Q: What is the target, and where does the binder sit?

A: It is a DUF2612 domain-containing protein from Enterobacteriaceae, possibly a single domain of it. The binder, a nanobody, sits across helices, loops and an exposed strand. Every structure and outcome here is a computed prediction, not a laboratory measurement.

Q: These are the starting sequences, each numbered sequentially without antibody numbering.

Target: MRILRSQVFRSALEQYPAQKDDIAAMLSFLSRIEIKTSSDLTALFPYASTDECGITQIGFAGSFAGGNLIFTGRFNYPGQFVIADDILPAKS

Nanobody: EVQLVESGGGLVQPGGSLRLSCAASGVTGRIIQMGWFRQAPGKGREFVATHTSTRYIDRTNYADSVKGRFTISRDNAGNSVYLQMNSLRAEDTAVYYCLFAIPSSSSYYYVKFYWGQGTQVTVSS

This is the structural model for those sequences.
Amino acid sequence: MRILRSQVFRSALEQYPAQKDDIAAMLSFLSRIEIKTSSDLTALFPYASTDECGITQIGFAGSFAGGNLIFTGRFNYPGQFVIADDILPAKS
Amino acid sequence: EVQLVESGGGLVQPGGSLRLSCAASGVTGRIIQMGWFRQAPGKGREFVATHTSTRYIDRTNYADSVKGRFTISRDNAGNSVYLQMNSLRAEDTAVYYCLFAIPSSSSYYYVKFYWGQGTQVTVSS
């Protein structure tokens, strides 16, 4: 999918430098996957959540359990893009 | 524990070919994406190629700079991924890393990214 506001990933690289490779992997993963419907999203991320405002949360992690991050964004399936909102640390 | 081991790197002349391999051990979950990244000195890791395979999606993607020259493939019987690199150029010089994306089934589903150790590819006349 096309990622709008991809600057969110650049900001995350500055804020979470220990996870830079996983942030790059997440950027590439979202950019390269084709998610045509919400069912496709659930097939890739069985527990991804979308709130009343249409914001979808997807967790991602690397080698270190304490480094779990959450991508938030708005998916537009007909347009094949996602509007990046933020990348945040996962709450324990 | 999931471990990924790359092999097949080396020194090659421009126009040459190399085949990279990545073998995974300790995989207990479904692998939804296998791929290759590369890192030139002083740069971040850059996307090269991926194979995404789920119940509903089976597709490959390539960086524009490698399309038509590189081919990703995987072993149907195991957890191995390959990168056939043809018509190599000096700009392809980098450490090549394989990447597996595996969903976690813990209390909150996360995509876990597992990286190999890297294999050096040097294209020099």

Each trial changes the template, the best nanobody so far. Does Val111Ile, in CDR3, compromise recognition of the target?

A: No, predicted recognition improves. Like valine, isoleucine touches target Phe45 and forms backbone hydrogen bonds with target Gly59 and Ala61. It also reaches target Phe29, so its extra carbon probably fills hydrophobic space between the rings. The change enters the template.

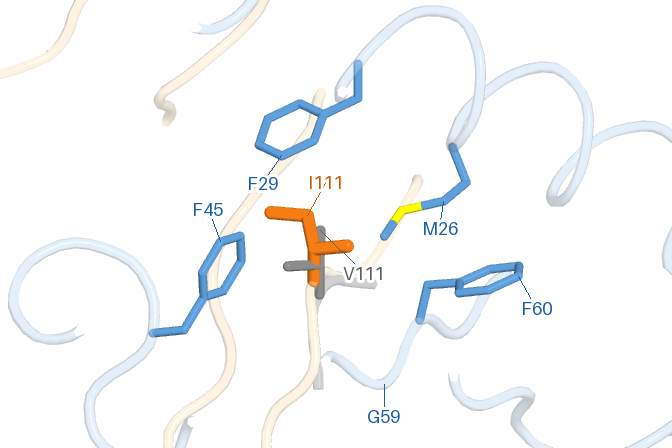
Val111Ile, with the old side chain gray, the new one orange, and target residues including Phe29 and Phe45 blue. Each close-up shows one of several predicted models, with close polar atoms joined by dashes; the text goes by what most predictions agree on, which may be fewer bonds.

Q: Is Gln33Glu, in CDR1, a gain, a loss or neutral for binding?

A: A large predicted loss. Glutamate still touches target Phe29 and adds a salt bridge to target Arg32, but binder Ala101 and Phe113 lose contact with Phe29. A charge beside that ring may cost more than the bridge returns.

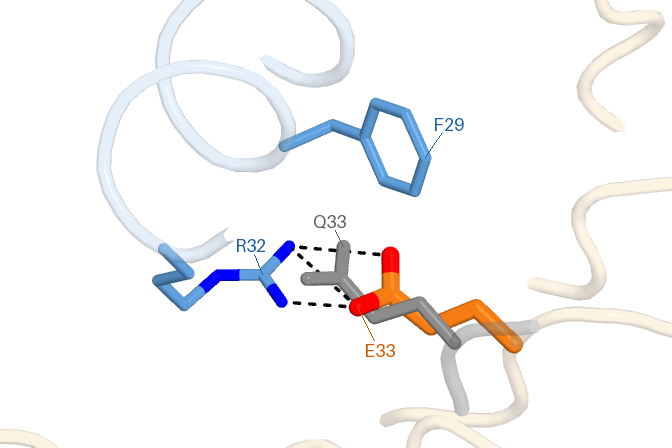
Gln33Glu with target Phe29 and Arg32.

Q: Does Phe113Tyr, in CDR3, improve recognition?

A: No, predicted recognition worsens sharply, and the pose shifts. Phenylalanine lies against target Asp22, Ala25, Met26, Phe29 and Phe60. Tyrosine instead touches target Phe29 and Phe45 and hydrogen-bonds to the backbone of target Leu44. The original, largely nonpolar pocket seems unable to accommodate a hydroxyl.

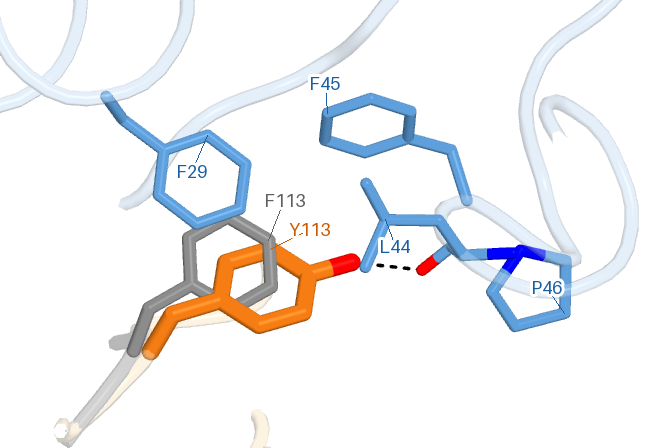
Phe113Tyr near target Phe29, Leu44 and Phe45, with the old binder overlaid on the new pose.

Q: Is it fair to say that Thr52Val, in CDR2, outperforms the template?

A: No, it is predicted to underperform. Threonine only grazes target Arg32 and Ile33, whereas valine settles against Ile33. However, binder Ala101 and Phe113 lose contact with target Phe29, which may outweigh that local gain.

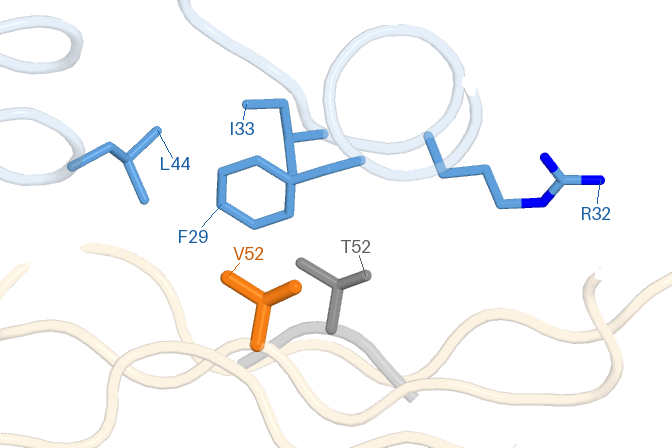
Thr52Val with target Phe29, Arg32 and Ile33.

Q: Before I order Tyr110Phe, in CDR3, does it hurt binding?

A: No, it is essentially neutral in the prediction. The ring keeps target Gly59 and Asn68 and trades target Phe60 for Ala90. The hydroxyl appears dispensable, though the template keeps tyrosine.

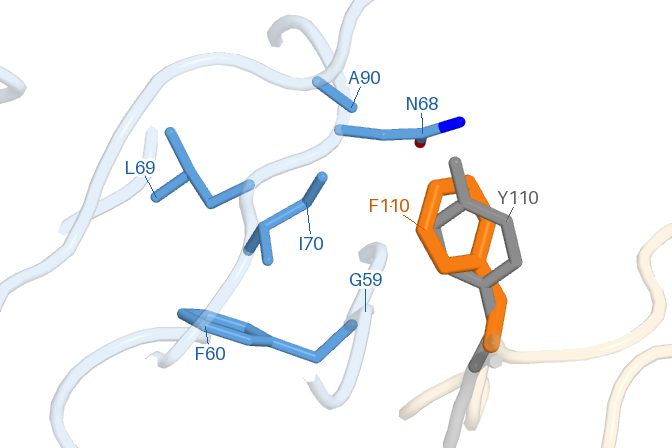
Tyr110Phe with target Gly59, Phe60, Asn68 and Ala90.

Q: Does Leu99Arg, in CDR3, improve binding, or is it a liability?

A: It is a severe predicted liability, leaving no reliable binding arrangement. Leucine rests against Ala25 on the target's helix. That small nonpolar surface probably offers neither room nor a charge partner for arginine.

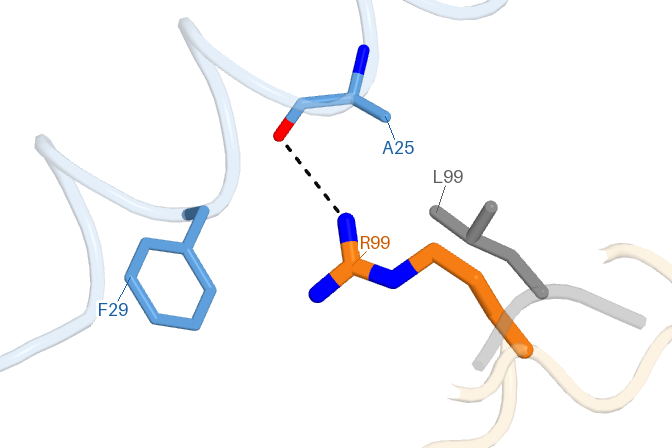
Leu99Arg with target Ala25 and Phe29.

Q: Does Tyr109Pro, in CDR3, compromise recognition?

A: No, recognition is predicted to improve. Tyrosine touches target Tyr47, Ala48, Ser49 and Ile58. Proline keeps Ala48 and the backbone hydrogen bond to target Gly59, and picks up target Phe45. Its compact ring may fit closely while stiffening the loop. It joins Ile111 in the template.

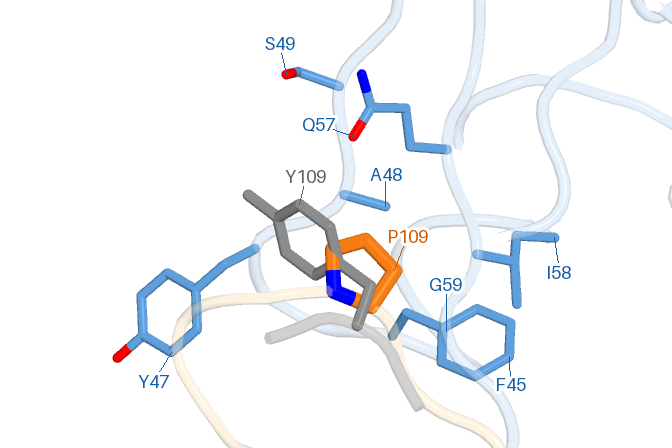
Tyr109Pro with target Phe45, Tyr47, Ala48 and Gly59.

Q: How would you label Tyr56Ser, in CDR2: gain, loss or neutral?

A: Neutral, by prediction. The ring's contact with target Asp40 gives way to a serine hydrogen bond, while binder Arg59 stops nestling against target Glu34. An aromatic side chain seems optional here. The template is unchanged.

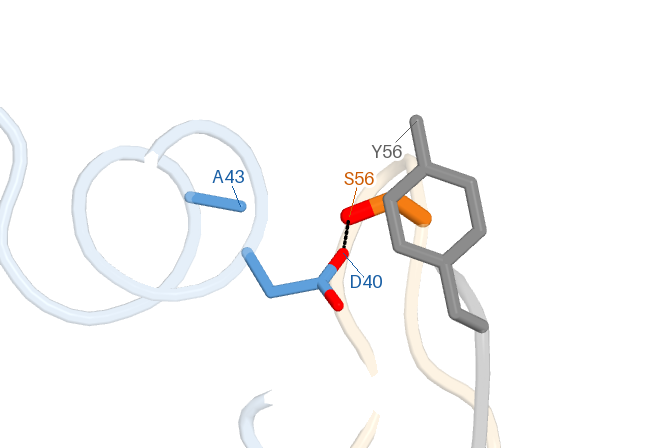
Tyr56Ser with target Asp40 and Ala43.

Q: Does Arg55Ser + Ile57His + Ser107Gly confer better recognition?

A: Yes, predicted recognition improves. In CDR2, Arg55 has no consistent partner, and serine just brushes target Ala43. His57 keeps isoleucine's contact with target Glu34 and adds target Ile33. In CDR3, position 107 skims target Tyr47 either way. Histidine's broader contact may help, but no single change can be credited. All three enter the template.

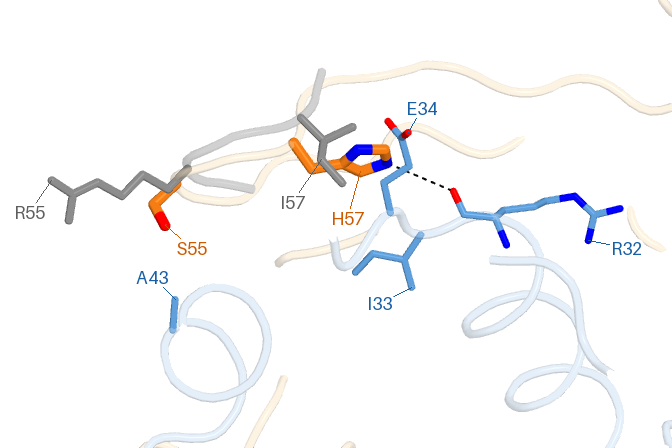
Ile57His and Arg55Ser with target Ile33, Glu34 and Ala43.

Q: Would Ile32Phe + Ser55Asp + Leu99Ala outperform the template?

A: No, it is predicted to fall far short, with no dependable pose. In the template, CDR1's Ile32 sits against target Phe29 and Leu44, Ser55 is near target Ala43, and Leu99 covers target Ala25. Crowding by phenylalanine, an added charge or a gap left by alanine could each contribute.

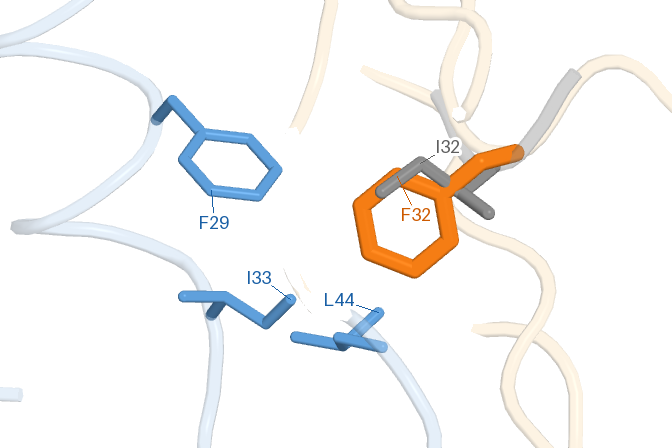
Ile32Phe near target Phe29, Ile33 and Leu44, with the variant overlaid on the template's pose.

Q: If I order Pro109Trp, does binding suffer?

A: Yes, predicted binding suffers badly. Proline now contacts target Phe45, Tyr47 and Ala48. Tryptophan keeps only Tyr47 and the backbone bond to target Gly59. Binder Pro103 also loses target Phe45, and Ile111 loses target Met26, suggesting that the bulky ring unseats CDR3.

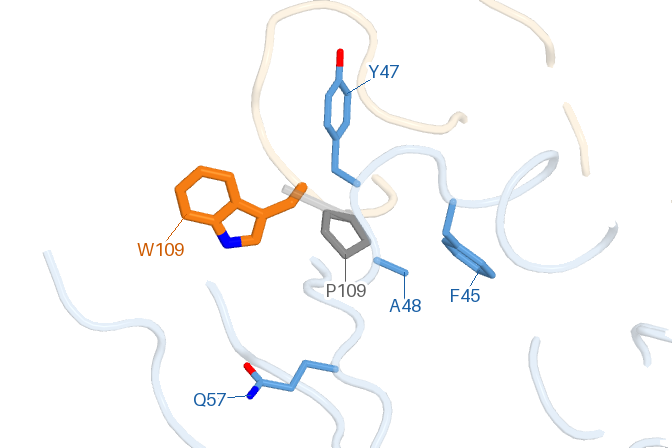
Pro109Trp with target Phe45, Tyr47 and Ala48.

Q: Is Pro109Gly an improvement or a liability?

A: A predicted liability, though milder than tryptophan. Glycine makes only glancing contact with proline's partners and loses the bond to target Gly59. Smallness alone is apparently insufficient; proline's ring probably supplies both contact surface and rigidity.

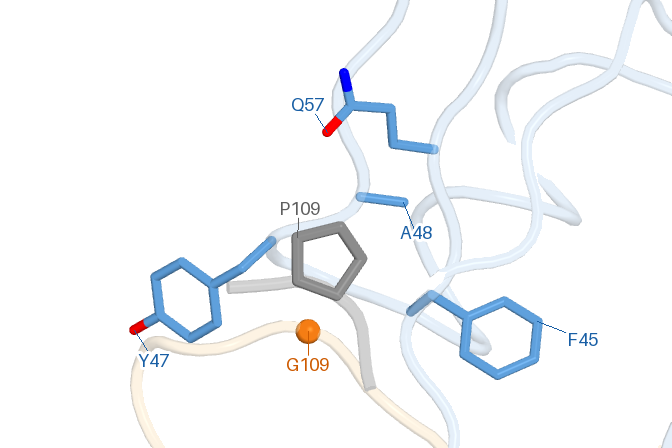
Pro109Gly with target Phe45, Tyr47 and Ala48.

Q: Does Tyr110Asp compromise recognition?

A: No, predicted recognition is about the same. Tyrosine lies along target Gly59 to Ala61 and hydrogen-bonds to target Asn68. Aspartate instead touches target Phe45 and Ile58 and hydrogen-bonds to the target's backbone at Ala48 and Gly59. These bonds may offset the lost ring and CDR2's lost contacts with target Ile33 and Glu34. Tyrosine stays.

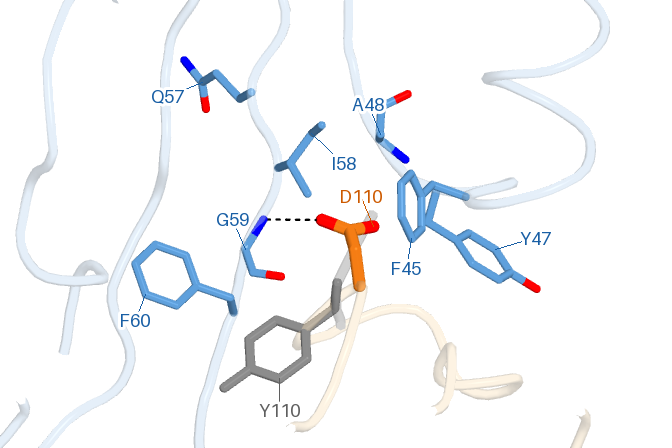
Tyr110Asp with target Phe45, Ala48, Ile58 and Gly59.

Q: Gain, loss or neutral for Pro103Ser, in CDR3?

A: A predicted loss. Proline leans on target Phe45, and serine exchanges that for a hydrogen bond to the backbone of target Leu44. Nonpolar contact with the ring, perhaps with proline's stiffness, seems to be worth more.

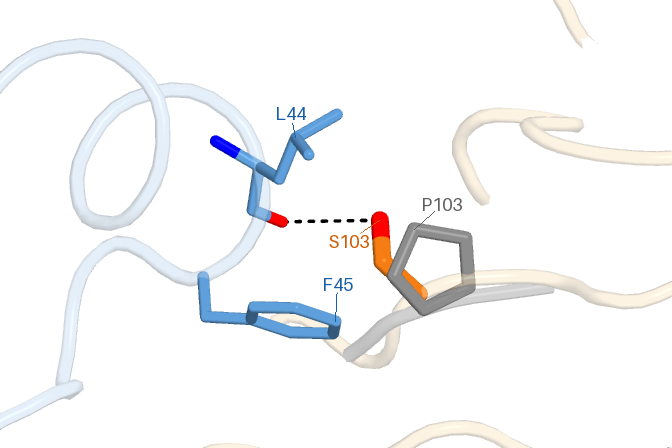
Pro103Ser with target Leu44 and Phe45.

Q: Does Thr52Ile + Pro103Ala + Pro109Tyr improve recognition?

A: No, it worsens in the prediction. Ile52 adds target Arg32 to threonine's contact with target Ile33. Ala103 merely grazes target Leu44, and Tyr109 keeps target Tyr47 and Ala48, but neither retains its proline's contact with target Phe45. That fits the earlier proline results, although the three effects cannot be separated.

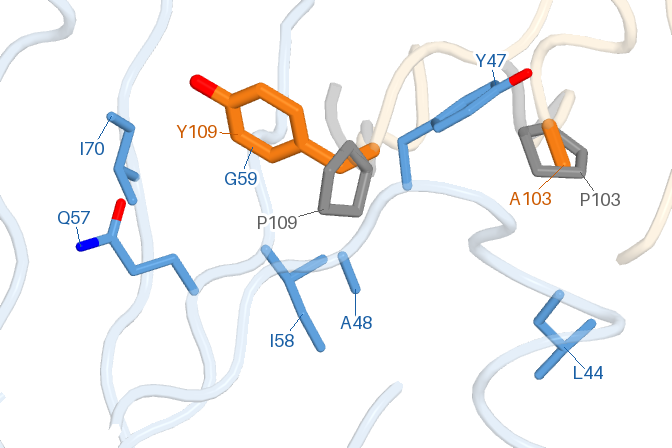
Pro109Tyr and Pro103Ala with target Leu44, Tyr47 and Ala48.

Q: Is it accurate to say that Tyr56Met outperforms the template?

A: No, predicted performance is on par. Methionine keeps target Asp40 and Leu44, while giving up target Ala43 and a hydrogen bond to the backbone of target Glu34. As serine also suggests, this position is tolerant. The template retains tyrosine.

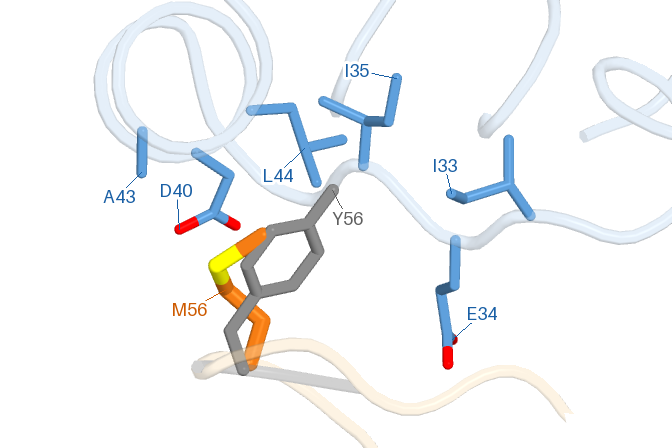
Tyr56Met with target Glu34, Asp40, Ala43 and Leu44.

Q: Before His57Tyr goes on the order sheet, does it hurt binding?

A: No, it is expected to be essentially neutral. Both rings lie against target Ile33 and Glu34. Tyrosine adds a hydrogen bond to the backbone of target Arg32 without evident benefit, so histidine stays.

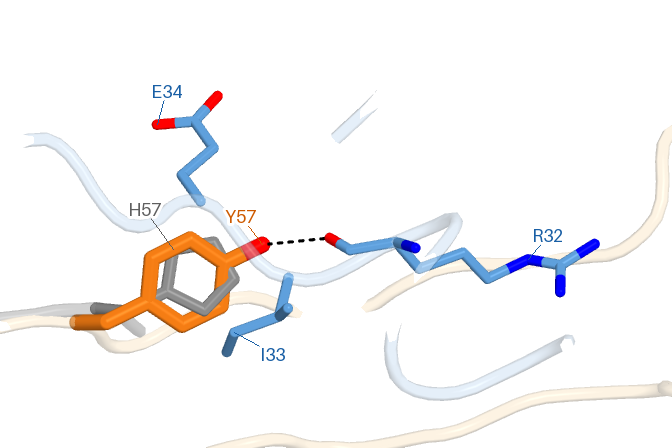
His57Tyr with target Arg32, Ile33 and Glu34.

Q: Does Phe113Arg help binding, or is it a liability?

A: It is a major predicted liability, and no credible pose emerges. Phenylalanine fits among target Ala25, Met26, Phe29 and Phe60, where burying a charge is probably costly. Together with the tyrosine result, this suggests a pocket that needs a nonpolar occupant.

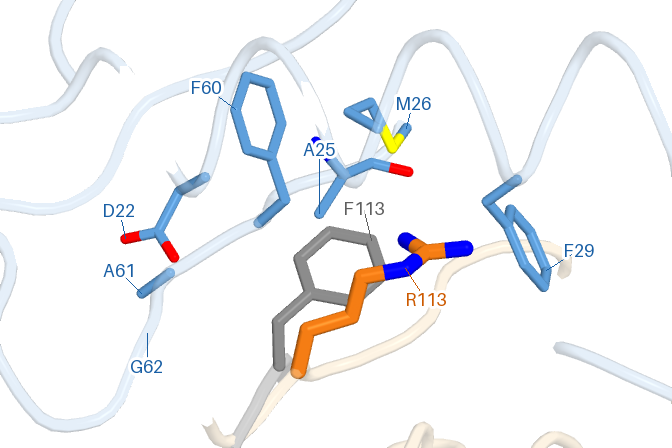
Phe113Arg near target Ala25, Met26, Phe29 and Phe60, with the variant overlaid on the template's pose.

Q: Does Arg59Asn + Ile111Phe + Lys112Ile compromise recognition?

A: Yes, predicted recognition is heavily compromised. In CDR2, Asn59 loses arginine's salt bridge to target Glu34. Phe111 keeps target Phe45 but trades target Met26 and Phe29 for Phe60. Ile112 presses against target Ala61 to Ser63, where lysine makes little contact. The lost bridge or an oversized ring could contribute, but neither is isolated.

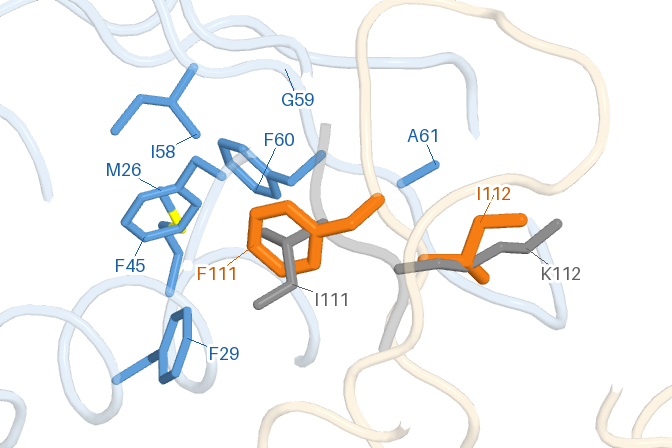
Ile111Phe and Lys112Ile with target Met26, Phe29, Phe45, Phe60 and Ala61.

Q: Which design is best overall?

A: The one carrying Arg55Ser + Ile57His + Ser107Gly + Tyr109Pro + Val111Ile. It is predicted to bind far better than the start, with a confidently modelled interface.

Its sequence: EVQLVESGGGLVQPGGSLRLSCAASGVTGRIIQMGWFRQAPGKGREFVATHTSTSYHDRTNYADSVKGRFTISRDNAGNSVYLQMNSLRAEDTAVYYCLFAIPSSSGYPYIKFYWGQGTQVTVSS

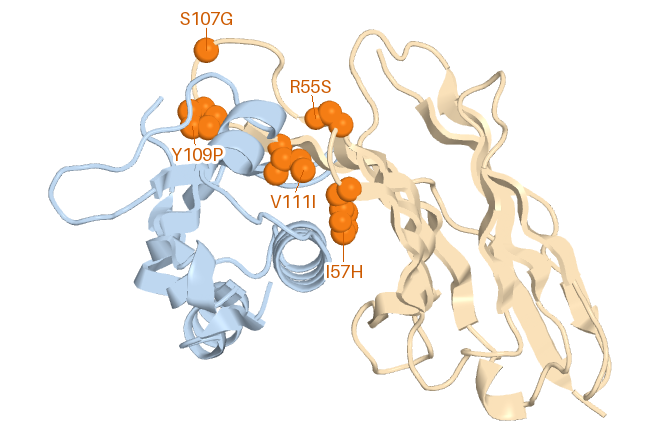
The final complex, with the target pale blue, the binder pale orange and the changed side chains as orange spheres.

Q: What does this target want from a binder?

A: The predictions favor nonpolar CDR3 side chains fitted to the target's Ala25, Met26, Phe29, Phe45 and Phe60. That means leucine at binder position 99, phenylalanine at 113, isoleucine at 111, and prolines at 103 and 109 against Phe45, with backbone hydrogen bonds to target Gly59.

Around this core, the best design keeps binder Ile32 on target Phe29 and Leu44, and salt bridges from binder Arg45 to target Asp21 and binder Arg59 to target Glu34, though none is tested alone. Binder positions 56 and 110 tolerate quite different side chains, and 57 accepts histidine or tyrosine.

The predictions disfavor arginine at binder positions 99 and 113, a hydroxyl on the ring at 113, glutamate at 33, valine at 52, and either bulk or glycine at 109. Above all, they argue against gaining a polar bond at the expense of contact with target Phe29 or Phe45.